The surface this nanobody covers runs from a strand into the loop that follows it, and across to one face of a helix. It mixes exposed backbone with hydrophobic and charged side chains, and belongs to a DUF306 domain-containing protein from Sphingomonas pseudosanguinis.

Target sequence: MKCKLLLLCLLASCGSQEREVWTSVAMDGRRRSGFEIVTQDGQIVAGFDGCNRWAVSAQKDMINTELEECASDPLRAAYWALVRDGGAKPVRQERQLLLRRSGHQGIFIPKQ

Starting nanobody: EVQLVESGGGQVETGGSLRLSCQASGSTDDVNQYAWFRQRPGKEREFVATIVVPSGGTTYGSSVKGRFTISRDNAKSTVYLQMNSLKPEDTAVYYCYAFSFEGSSWGQGTQVTVSS

Backbone model:
């Protein structure tokens, strides 16, 4: 295959190449900052659960990359219900990213 | 919620071996990742090894790679740390850690002492 075609396929497959970082403003109807998600190609690929950073590995495992001690936080469980196992499909409305799954919801805005 | 209890610590001479166990109970089906940490005297807690439950993939801290092996027995909900070629700098309290999507849990720790 010619470099041009492979390069064009790579560029086309990167149509949603923008890696965006989002930070929470609400979880389950409560004002809460400090959760993060990272999206790429419309998919959730990493984040911060208020305590530990995590990412999806090449083997599709969700890997906690910091392994820090965490205080109990029921909104962290709601966060994980939204992002685990490929995550809820994000819905973009204006400058917000909305997640809903399993009776939970989260509202995120772009992180600077 | 997951409860973790470590065992298998003790005193051993340089060059010796120990096998630590971590018995998990409670909501163990929700655990995504287990790890061992240690806290050496006067030091902060440091990462030793981790095992990812779905794939079985493992990662080790540089000071223990090649000498320590983390493993898991799914049937017994037990995580192991096989420690070989022990050195005095391996003297520490060893903690089991579990990460689940509903929260994280730590064990109480087990003391390992490696004498010269």
């Amino acid at each position: 295959m010619k470099c041009k075609l492979l390069l064009l396929c790579l560029l086309a497959s990167c149509g949603s190449q923008e890696r965006e970082v989002w930070t929470s403003v609400a979880m389950d109807g409560r004002r809460r900052s400090g959760f993060e998600i990272v999206t790429q190609d419309g998919q959730i690929v990493a984040g911060f659960d208020g305590c530990n950073r995590w990412a999806v590995s090449a083997q599709k495992d969700m890997i906690n990359t910091e392994l820090e001690e965490c205080a109990s936080d029921p909104l962290r469980a709601a966060y994980w219900a939204l992002v685990r196992d490929g995550g809820a499909k994000p819905v973009r409305q204006e400058r917000q990213l909305l997640l809903r799954r399993s009776g939970h919801q989260g509202i995120f805005i772009p992180k600077q | 919620e997951v409860q973790l209890v470590e065992s298998g610590g003790g005193q051993v001479e340089t060059g010796g071996s120990l096998r630590l166990s971590c018995q998990a109970s409670g909501s163990t089906d929700d655990v995504n990742q287990y790890a061992w940490f240690r806290q050496r005297p006067g030091k902060e807690r440091e990462f030793v090894a981790t095992i990812v439950v779905p794939s079985g993939g493992t990662t080790y801290g540089s000071s223990v790679k090649g000498r320590f092996t983390i493993s898991r027995d799914n049937a017994k909900s037990t995580v192991y740390l096989q420690m070989n070629s022990l050195k005095p700098e391996d003297t520490a309290v060893y903690y089991c850690y579990a990460f689940s999507f509903e929260g994280s849990s730590w064990g109480q720790g087990t003391q390992v002492t490696v004498s010269s």

Every structure and outcome here is computed rather than measured, reflecting how a structure prediction model rates each variant's interface. Each trial mutates the parent sequence, meaning the best design so far. Residues are numbered sequentially along each chain, not by an antibody scheme.

What does N32->I do in the binder's CDR1? Predicted binding is weaker. N32 hydrogen bonds to the backbone of the target's M62, which an isoleucine side chain cannot do. That loss may be the cause, though the mutant cannot be placed reliably on the target.

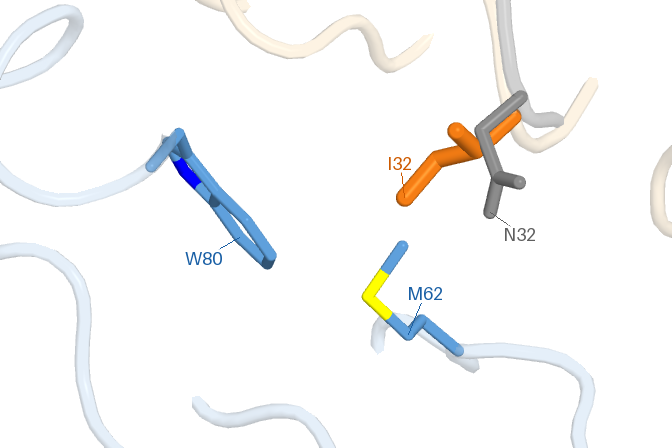
N32->I near target M62 and W80, with the old side chain gray, the new one orange and target residues blue. In every panel, a dashed line is a polar contact in that particular model; the discussion ignores those that don't recur across predictions.

How does Y97->E fare at the base of CDR3? It scores below the parent sequence. The tyrosine hydrogen bonds to the target's N64 and rests against its L67. The mutant's pose is uncertain, but a short, charged glutamate is probably a poor partner for that leucine.

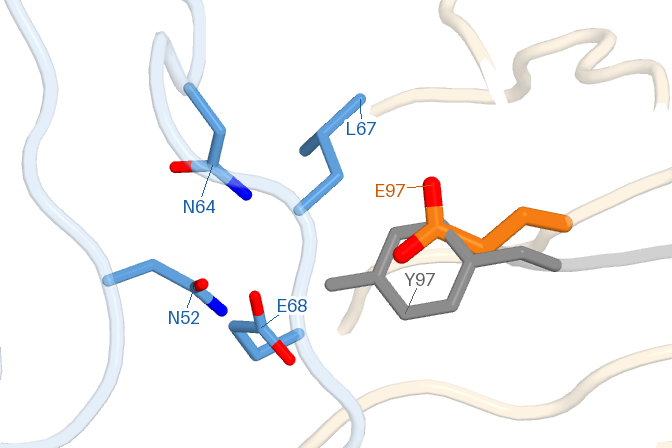
Y97->E with target N52, N64, L67 and E68.

What about F99->W, further along CDR3? The modelled interface improves, and W99 joins the parent sequence. Both rings lie against the target's N64 and W80, so the larger tryptophan may simply cover the same patch more fully.

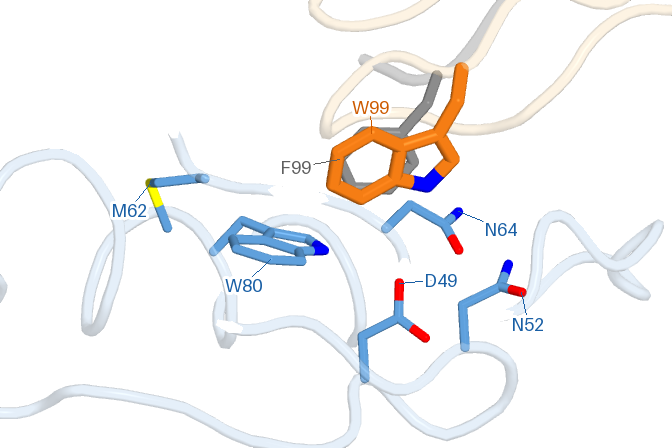
F99->W among target residues including N64 and W80.

How does the same position respond to W99->K? The mutation is predicted to be damaging. Lysine still touches the target's N64 but loses its W80, and the binder's N32 gives up its hydrogen bond. New contacts from binder F101 to target W80 and binder E102 to target A77 apparently cannot replace the aromatic ring.

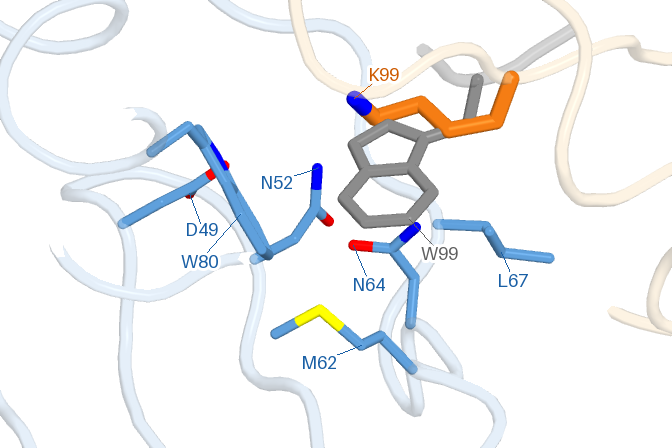
W99->K with target residues including M62, N64 and W80.

Back in CDR1, what comes of N32->L? It ranks worse. Leucine only grazes the target's M62, where asparagine makes a hydrogen bond. The binder's W99 gains contact with target W54 and I63, but the missing bond seems to matter more.

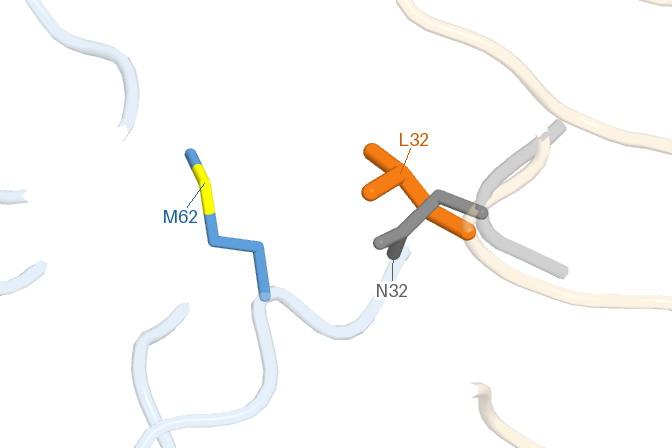
N32->L beside target M62.

And Q33->V, one residue along? Predicted binding is far weaker. Glutamine hydrogen bonds to the backbone of the target's N64 and touches its L67. Valine has neither the reach nor the amide, a plausible explanation, although there is no dependable pose to inspect.

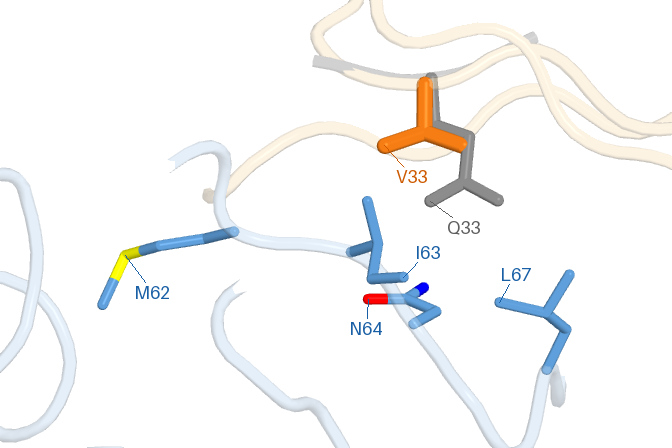
Q33->V with target M62, I63, N64 and L67.

What happens with G103->Y in CDR3? It scores far above the parent sequence and is carried forward. Neither residue makes a consistent contact with the target, though the binder's neighbouring E102 now settles against target R76. Replacing a flexible glycine may favor a useful loop shape, but the contacts alone do not explain so large a gain.

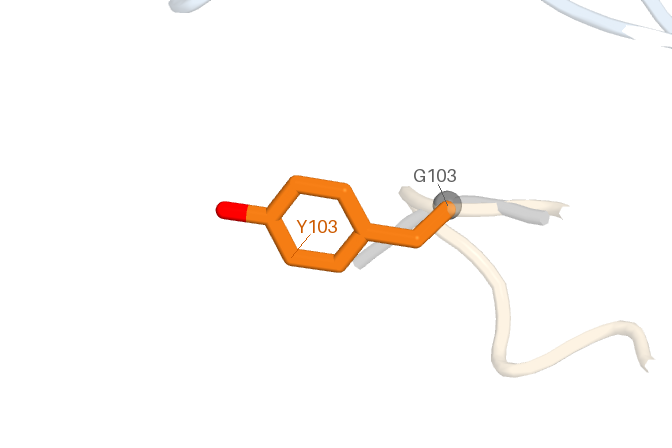
G103->Y, with no target residue close enough to be drawn.

With Y103 in place, what is the effect of W99->M? The modelled interface deteriorates sharply, and the binder's placement becomes uncertain. Methionine is hydrophobic but slim and flexible, so the target's N64 and W80 probably need the broad, flat face that tryptophan lays against them.

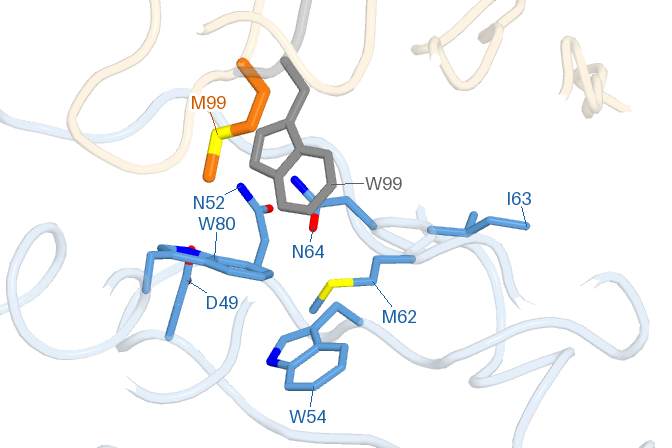
W99->M among target residues including I63, N64 and W80.

Where does Q33->M land? It ranks below the parent sequence. Methionine, about as long as glutamine, nestles against the target's I63, N64 and L67, while I63 trades contact with binder V52 for binder W99. The hydrogen bond to the N64 backbone is gone, however, and wider packing does not appear to compensate.

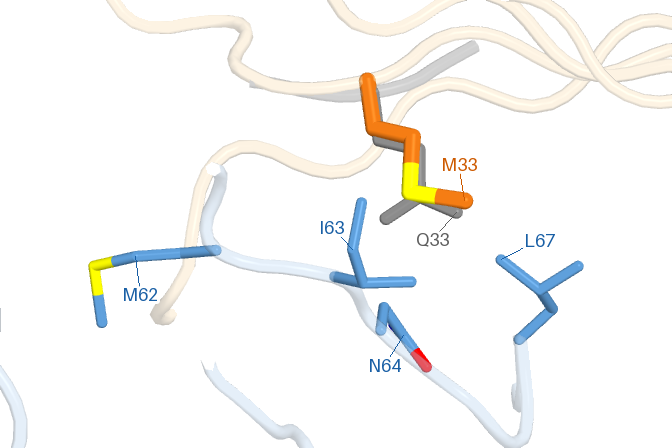
Q33->M alongside target M62, I63, N64 and L67.

What does the smaller polar side chain of N32->S do? It weakens predicted binding. Serine can form hydrogen bonds, but here it hardly reaches the target's M62, and the bond to that backbone disappears. Length seems to count as well as polarity.

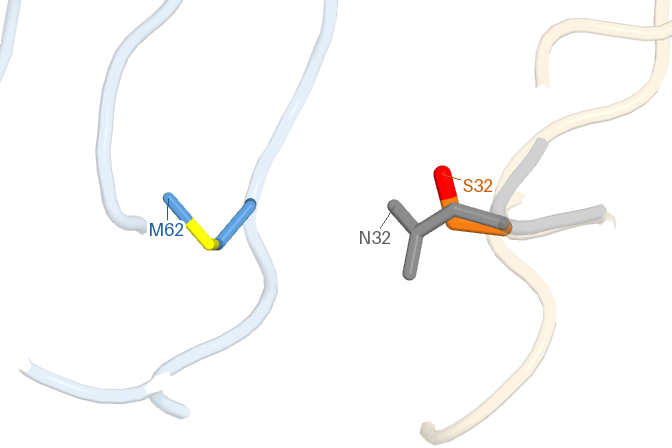
N32->S next to target M62.

How does S104->T play out near the end of CDR3? The mutation is predicted to be advantageous and enters the parent sequence. Threonine keeps serine's hydrogen bond to the backbone of the target's C70 and adds packing against that residue, plausibly through its extra methyl group. The binder's W99 also picks up target I63.

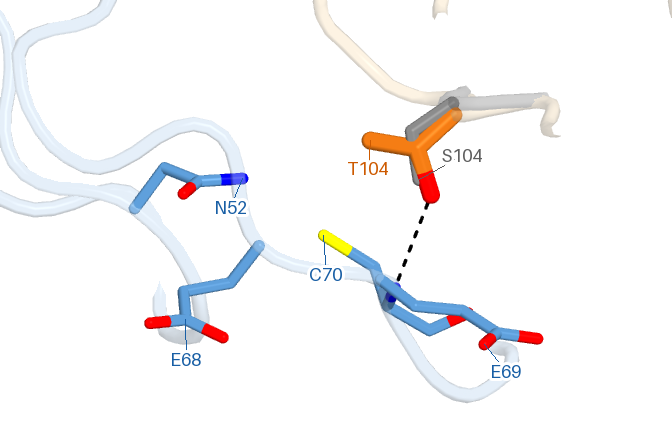
S104->T with target N52, E68, E69 and C70.

What follows from T104->L? The design ranks worse. Leucine leans on the target's E69 and C70 but has no hydroxyl for the backbone bond. Elsewhere, binder Y97 loses its hydrogen bonds to target N64 and E68, and binder W99 loses target I63, suggesting that the added bulk shifts CDR3.

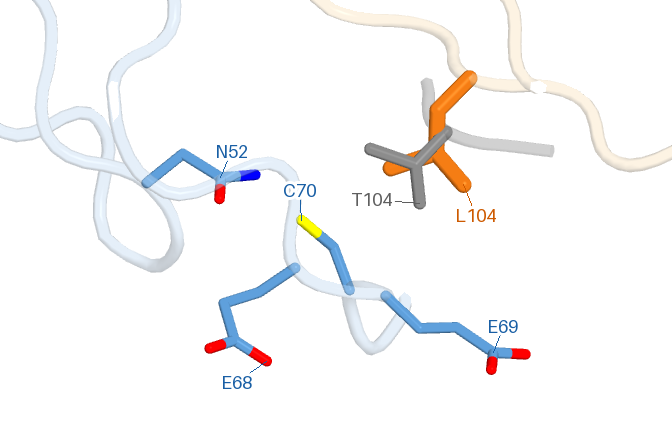
T104->L near target N52, E68, E69 and C70.

And T104->Y at the same spot? It scores far below the parent sequence. Tyrosine retains the hydrogen bond to the target's C70 and touches its E69 too, yet binder Y97 loses its bond to target N64, and binder W99 parts from target I63. The ring may be too large to fit without disturbing the loop.

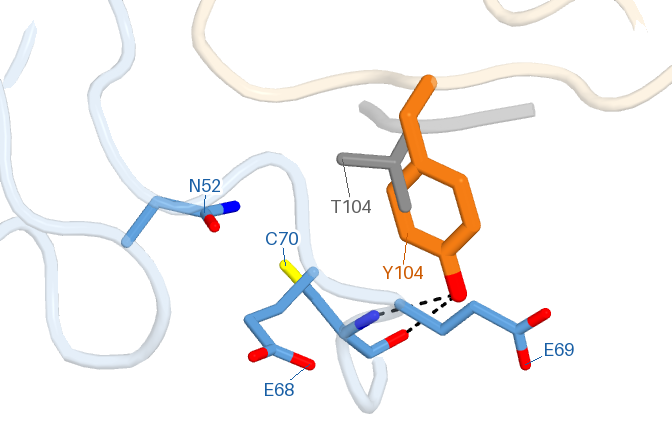
T104->Y beside target N52, E68, E69 and C70.

Over in CDR2, what does V52->Y bring? Predicted binding is weaker. Tyrosine sits against the target's D61 and I63, as valine does, and the backbone of binder S55 gains a hydrogen bond to D61. These contacts do not account for the decline.

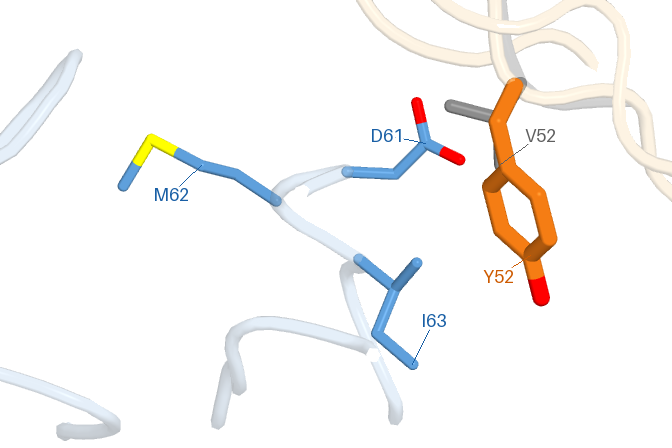
V52->Y with target D61, M62 and I63.

How does Q33->L compare with the parent sequence? It ranks far worse. Leucine makes no bond to the target's N64 backbone and only brushes N64 and L67, while binder V52 loses target I63. As with valine and methionine, the missing amide is a likely cause, perhaps compounded here by poor packing.

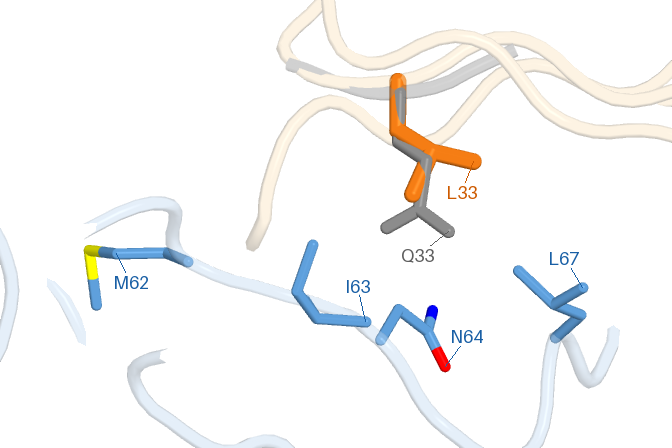
Q33->L near target M62, I63, N64 and L67.

What is the result of V52->A? The modelled interface deteriorates. Alanine still touches the target's D61 but falls short of its I63, and binder S55 again gains a backbone bond to D61. Since tyrosine also ranks worse, valine's intermediate size may be the better fit.

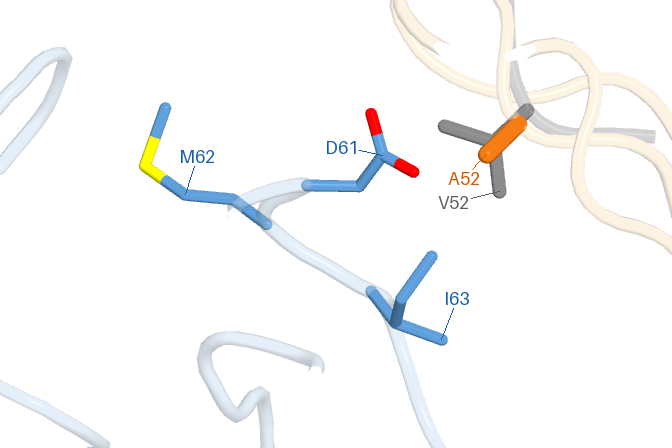
V52->A beside target D61, M62 and I63.

The best design overall combines F99->W, G103->Y and S104->T, all in CDR3. It scores far above the starting nanobody, and its interface is predicted with confidence.

Final sequence: EVQLVESGGGQVETGGSLRLSCQASGSTDDVNQYAWFRQRPGKEREFVATIVVPSGGTTYGSSVKGRFTISRDNAKSTVYLQMNSLKPEDTAVYYCYAWSFEYTSWGQGTQVTVSS

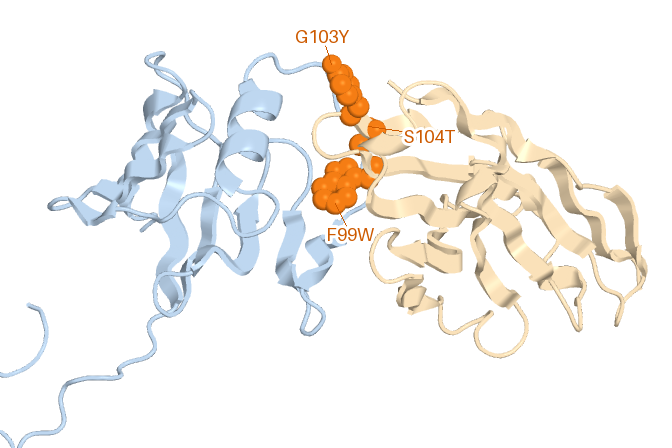
The final complex, with the target pale blue, the binder pale orange and the side chains that differ from the start as orange spheres.

The predictions favor a binder that hydrogen bonds to this target's exposed backbone: amides at binder positions 32 and 33 for target M62 and N64, and a compact, hydroxyl-bearing threonine at 104 for target C70. They also favor aromatics in CDR3, with Y97 spanning target N64, L67 and E68, and W99 covering target I63, N64 and W80. A modest hydrophobic valine suits position 52, and tyrosine is much preferred to glycine at 103, perhaps for loop shape. The binder's F37, F47, S55, F101, E102 and W106 complete the modelled interface, though no trial tests them.

The changes to avoid, by these predictions, are hydrophobic or shortened replacements for the CDR1 amides, charged or flexible side chains in place of the rings at 97 and 99, bulk at 104, and a much larger or smaller residue at 52. In these models, extra packing does not make up for a lost hydrogen bond to the target's backbone.